The target was the sHSP domain of the mitochondrial 22 kDa heat shock protein of pea (Pisum sativum): VLSAASRRGWDARETEDALFLRLDMPGLGKEDVKISVEQNTLTIKGEEGAKESEEKEKSGRRFSSRIDLPEKLYKIDVIKAEMKNGVLKVTVPKMKEEERNNVINVKVD

The starting binder was a nanobody: QLQLVESGGGLVQAGGSMRLSCAASRNIRYFIVGWHRQAPGKQRELVAKILQSLEDYADSVKGRFTISRDNTKNTVYLQMNSLKVEDTAVYYCAAHDLGNGREYWGQGTQVTVSS

The site comprised target strand residues Trp10 to Glu14 and Ser65 to Asp68, along with Leu19, Leu21, Ile44 and loop residues including Leu69, Pro70, Leu73, Tyr74 and Lys94. The binder's CDR2 gathered around target Trp10 and Ile67, CDR1 lay against Asp68 to Pro70, and CDR3 reached Tyr74. Numbering is sequential along each chain, not by an antibody scheme. All structures and outcomes here were computed rather than measured, and real binding may differ.

The first mutant combined I50V, L98W and G99K. Binder Ile50 grazed target Trp10, the Leu98 backbone hydrogen-bonded to target Tyr74, and Gly99 made only glancing contacts. With these mutations, the binder was expected to bind less tightly. Val50 still grazed Trp10, Trp98 spread across target Leu19, Ile67, Leu69, Pro70 and Tyr74, and Lys99 met target Pro70 and Leu73. The binder shifted and lost contacts at Trp10, so the added bulk may have displaced it.

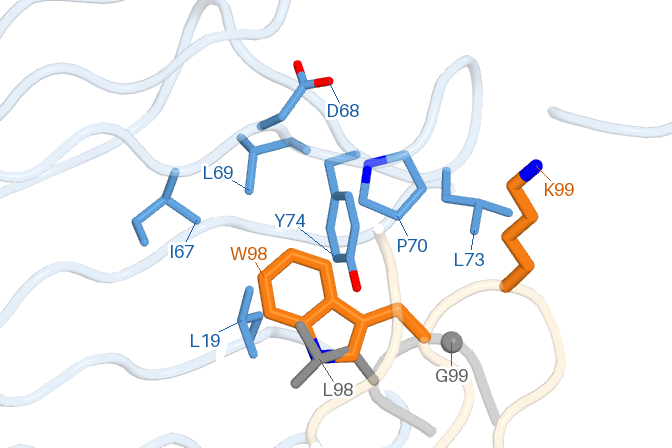
L98W and G99K near target Leu19, Pro70 and Tyr74, with old side chains gray, new ones orange and target residues blue. Throughout, dashed lines are the polar contacts of just the one model drawn; the text counts only contacts that most of the models share.

E55M and H96Y changed a glutamate whose backbone bonded to target Trp10 and a histidine that brushed target Glu14. The pair was expected to weaken the complex. Met55 kept the backbone bond, while Tyr96 lay against target Val1 and Leu2, and binder Leu98 lost its bond to Tyr74. Contacts with a probably flexible chain end may have been poor compensation.

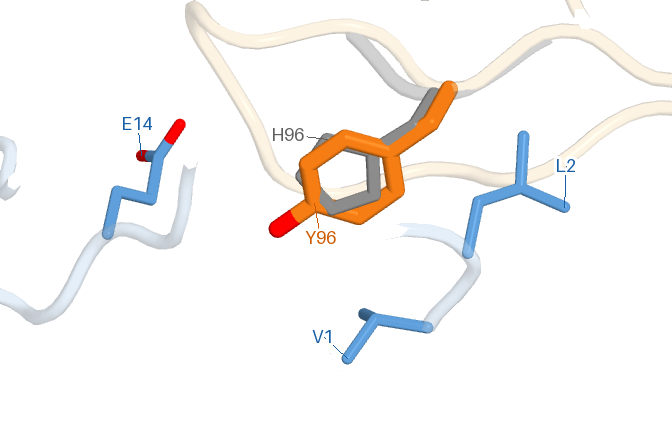
H96Y with target Val1, Leu2 and Glu14.

E55T alone replaced the same glutamate, bonded through its backbone to target Trp10. Modeling suggested that the binder retained its affinity, and the mutation was not kept. Thr55 made the same bond, which needs no particular side chain, and gains and losses elsewhere apparently balanced.

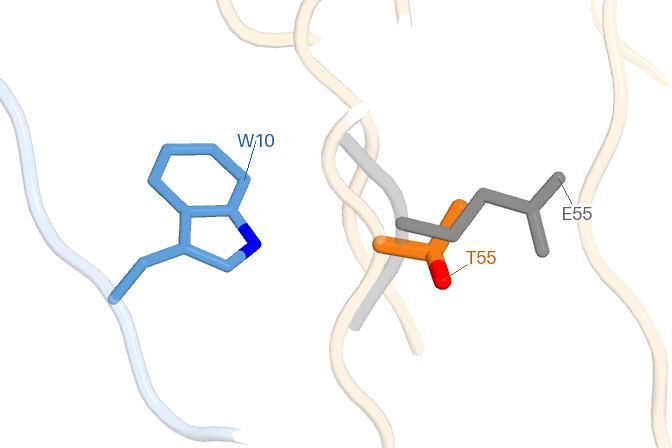
E55T beside target Trp10.

Q52W and S53D came together. Binder Gln52 had rested on target Ile67 and Asp68 and bonded to the Asp68 backbone, while Ser53 bonded to the backbone of target Arg66. Recognition of the target was predicted to deteriorate. Trp52 contacted target Ile67 and Leu69 and Asp53 bonded to target Ser65, but both backbone bonds disappeared and the binder moved. Those bonds may have helped align CDR2 with the strand.

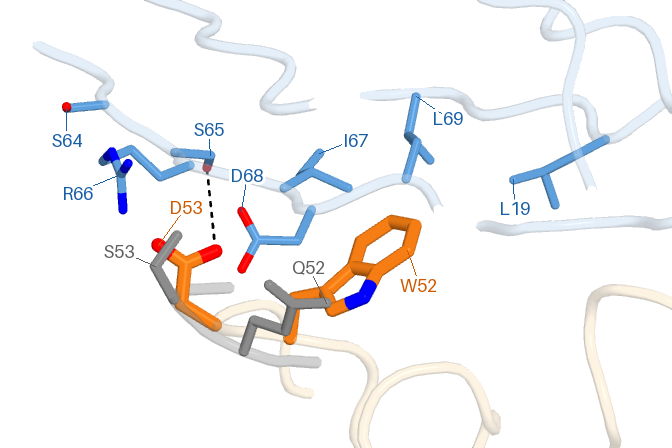
Q52W and S53D along target Ser64 to Leu69.

L51R and N100Y replaced a leucine lying on target Trp10 and an asparagine just reaching target Glu14. With both, the binder was expected to bind far less tightly. It could not be placed reliably, so there were no new contacts to interpret. Burying a charge in a hydrophobic contact was a plausible cost, although the tyrosine could also have contributed.

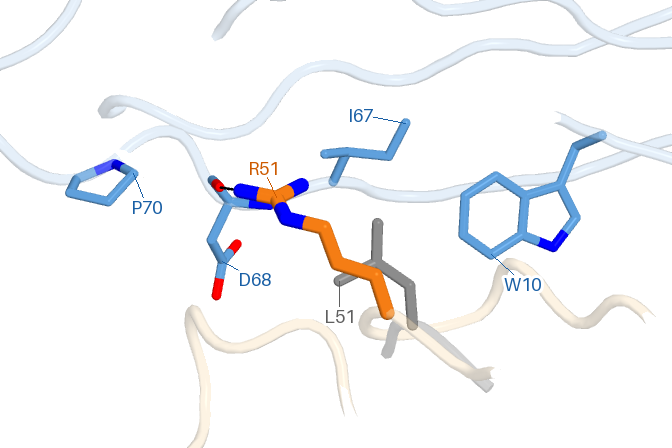
L51R among target Trp10, Ile67, Asp68 and Pro70.

D56Q altered an aspartate that leaned on target Trp10. It was expected to leave the strength of the complex about unchanged, and was not carried forward. Gln56 kept that contact and added a hydrogen bond to the Trp10 backbone, while binder Lys49 lost its own, suggesting an even trade.

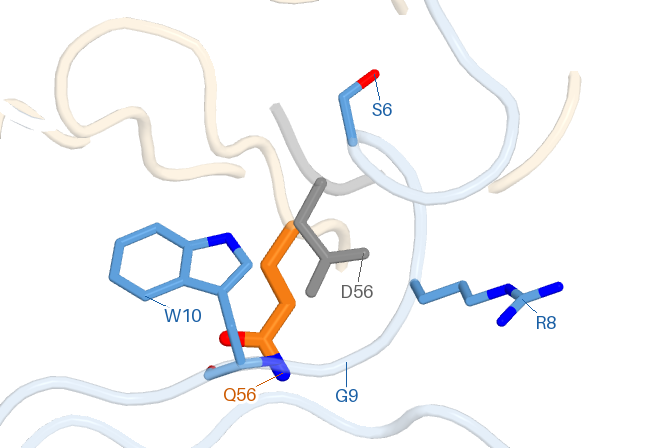
D56Q with target Ser6, Arg8, Gly9 and Trp10.

Q52K and L98N changed the glutamine bonded to the target's Asp68 backbone and the leucine whose backbone bonded to target Tyr74. Modeling suggested a large loss of affinity. No dependable binding arrangement emerged. Lysine cannot reproduce the hydrogen bonding of an amide, and asparagine offers less hydrophobic surface than leucine, so either might have been responsible.

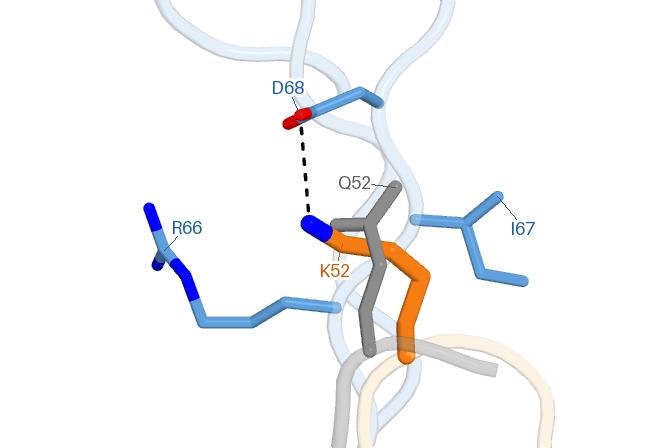
Q52K beside target Arg66, Ile67 and Asp68.

R29Y replaced a CDR1 arginine that lay against target Asp68 and formed a salt bridge with it. Recognition was predicted to improve, and this mutant became the working design. Tyr29 contacted and hydrogen-bonded to the same aspartate, although binder Ser53 lost its bond to the Arg66 backbone. As the only mutation, R29Y earned the credit. An exposed salt bridge is often worth little, and the stiffer ring may have supplied a partner with less loss of flexibility.

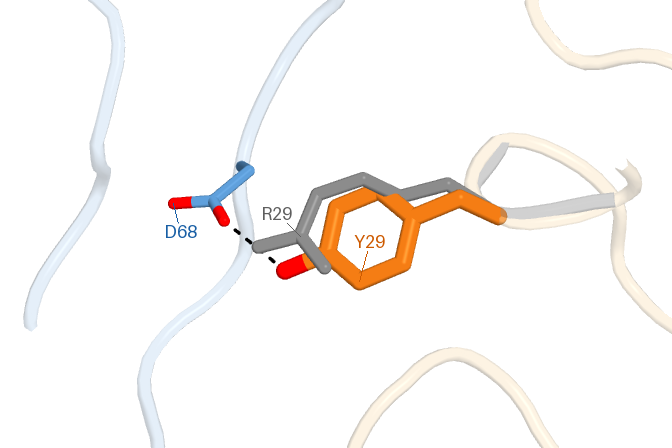
R29Y beside target Asp68.

On that background came I32V, N100L and E103T. Binder Ile32 touched target Trp10, whereas Asn100 and Glu103 had no lasting target contacts. With all three, the binder was expected to bind more tightly, and they entered the working design. Val32 still met Trp10, Leu100 reached target Leu73, and Thr103 remained unengaged. The backbone of binder Gly99 now bonded to target Glu14, Tyr74 and Lys94, replacing the bond from Leu98 to Tyr74. A better-seated CDR3 seemed the likely reason, though no mutation was isolated.

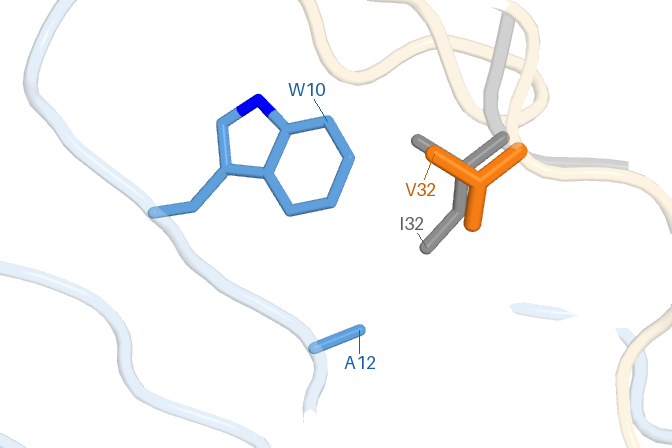
I32V near target Trp10 and Ala12.

L54W and G99N changed a leucine resting on target Trp10 and Ile67 and the glycine making those backbone bonds. Modeling suggested that the binder gained affinity, and both joined the working design. Trp54 kept the leucine's contacts and added hydrogen bonds to target Ser65 and the Arg66 backbone. Asn99 retained the backbone bond to target Lys94 and took over the Leu73 contact from binder Leu100. Binder Leu51, His96 and Leu98 also gained contacts with target Ile67, Glu14 and Ala12, respectively. Tryptophan offers both a broad ring and a hydrogen-bond donor, which plausibly suited this partly polar patch, but Asn99 may have shared in the gain.

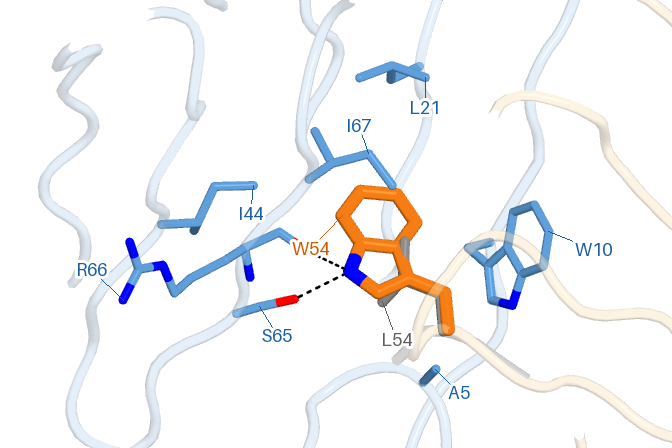
L54W among target Trp10, Ser65, Arg66 and Ile67.

Q52N, E55V and G101N followed. Binder Gln52 bonded to the target's Asp68 backbone, the Glu55 backbone bonded to target Trp10, and Gly101 skimmed target Glu14. Recognition was predicted to deteriorate sharply. The binder's position was too uncertain to read contacts from. Asparagine, one methylene shorter than glutamine, may have fallen short of the strand, though the other mutations could not be excluded.

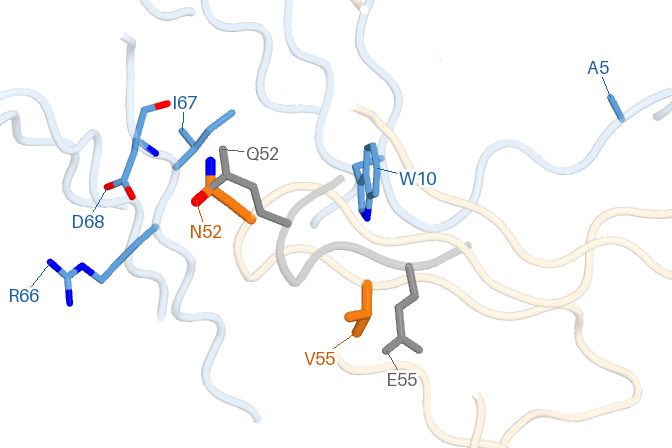
Q52N and E55V with target Trp10, Arg66, Ile67 and Asp68.

W54L, E55T and G101D replaced the tryptophan spanning target Trp10 and Ser65 to Ile67, the glutamate bonded through its backbone to Trp10, and the glycine near target Glu14. With these, the binder was expected to bind less tightly. Leu54 kept the hydrophobic contacts without the hydrogen bonds, Thr55 kept its backbone bond, and the binder shifted. Asp101 bonded to Glu14 through its backbone but brought like charges together. Since E55T had been neutral earlier, the lost ring or the repulsion seemed likelier causes.

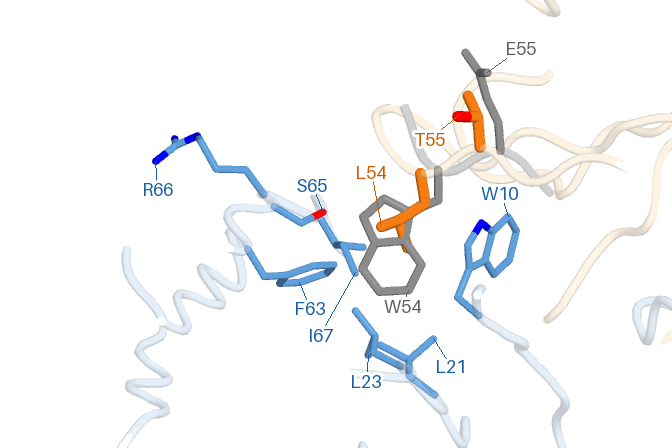
W54L and E55T near target Trp10, Ser65, Arg66 and Ile67.

Another mutant paired W54L with G101N, again changing the tryptophan bonded to target Ser65 and Arg66 and the glycine beside target Glu14. This was expected to weaken the complex. Asn101 hydrogen-bonded to Glu14, but binder His96 let go of that residue, and Leu54 lacked the bonds to the strand. A loss without any added charge pointed toward the value of Trp54, without isolating it.

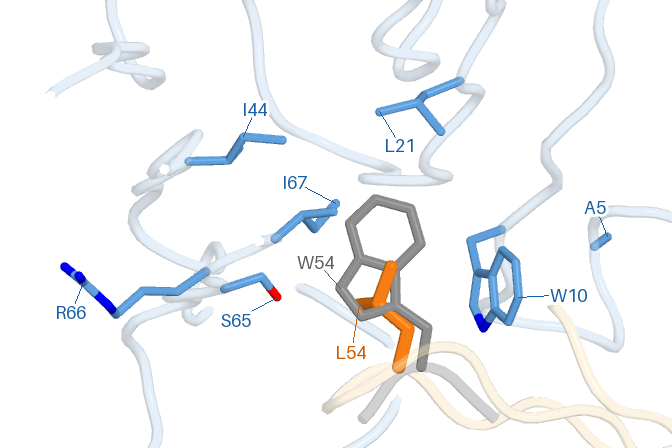
W54L among target Trp10, Leu21, Ile44 and Ser65 to Ile67.

W54L was also combined with N99S and L100G. Binder Trp54 held the same strand contacts, Asn99 touched target Leu73 and Lys94, and Leu100 no longer had a steady partner. Modeling suggested that the binder lost affinity. The Ser99 and Gly100 backbones bonded to target Glu14, but position 99 left Leu73 and position 54 lost its hydrogen bonds. As in both other Leu54 reversions, binder Leu51 parted from target Ile67, hinting that the tryptophan helped seat nearby residues.

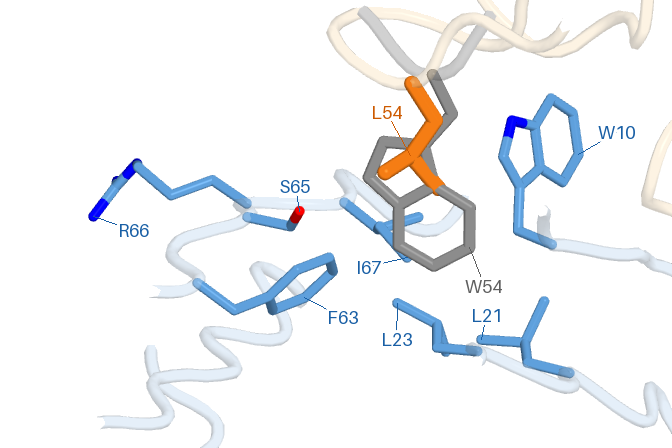
W54L with target Trp10, Leu23, Phe63 and Ser65 to Ile67.

H96K changed only the histidine that lay against target Glu14 and hydrogen-bonded to it. Recognition was predicted to deteriorate. Lys96 bonded to the backbone of target Ala12 instead of forming a salt bridge with Glu14, and binder Leu98 lost contact with target Arg13. The ring's fit apparently mattered more than a complementary charge.

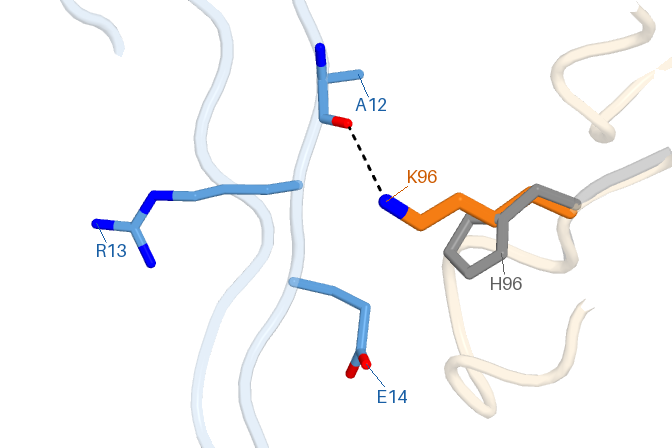
H96K beside target Ala12, Arg13 and Glu14.

N99R and G101D replaced the asparagine contacting target Leu73 and Lys94 and the glycine grazing target Glu14. With this pair, the binder was expected to bind slightly less tightly. Arg99 stayed on Leu73 but lost the Lys94 bond and approached the target's Arg100. Asp101 found no steady partner, and binder His96 lost its hold on Glu14. Charge repulsion and the missing bonds may explain the small decline.

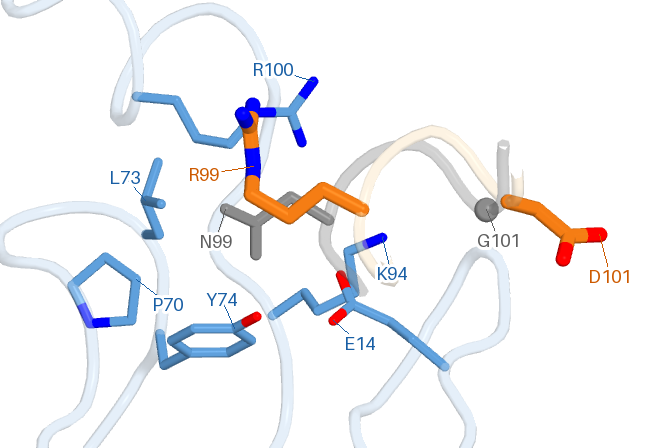
N99R and G101D near target Glu14, Leu73, Lys94 and Arg100.

The best design carried R29Y, I32V, L54W, G99N, N100L and E103T, and was predicted to bind far better than the start, with a confidently modeled interface: QLQLVESGGGLVQAGGSMRLSCAASRNIYYFVVGWHRQAPGKQRELVAKILQSWEDYADSVKGRFTISRDNTKNTVYLQMNSLKVEDTAVYYCAAHDLNLGRTYWGQGTQVTVSS

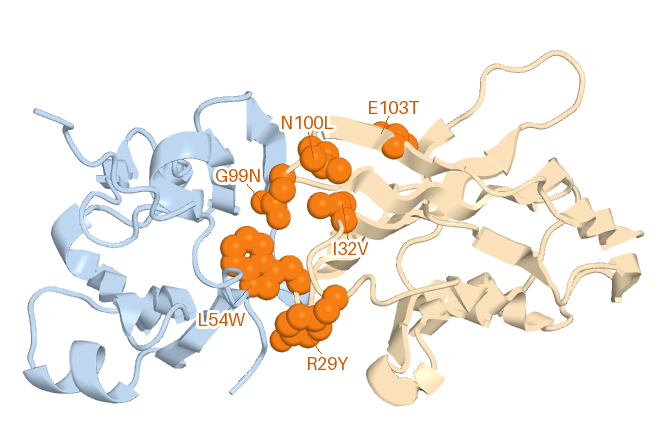
The final complex, with the target pale blue, the binder pale orange and side chains that differ from the start as orange spheres.

Overall, the predictions favored a binder that covered target Trp10 and Ile67 with hydrophobic side chains while hydrogen-bonding to the adjacent backbone. In CDR2, that meant Leu51 and Trp54 for packing, Trp54 and Gln52 for bonds to the strand, and Lys49 for a salt bridge with target Asp11, while positions 55 and 56 tolerated threonine and glutamine, respectively. In CDR1, tyrosine was preferred to arginine at 29, opposite target Asp68, with Tyr30 covering Asp68 to Pro70. In CDR3, the favored arrangement put His96 on target Glu14, Leu98 on target Ala12, Arg13 and Leu19, and a neutral Asn99 by target Leu73 and Lys94.

The predictions argued against lysine at binder position 96. Less certainly, because the mutations came in combinations, they also argued against replacing Gln52 or Trp54, putting a charge at 51, adding bulk at 98, or placing like charges near target Glu14 and Arg100.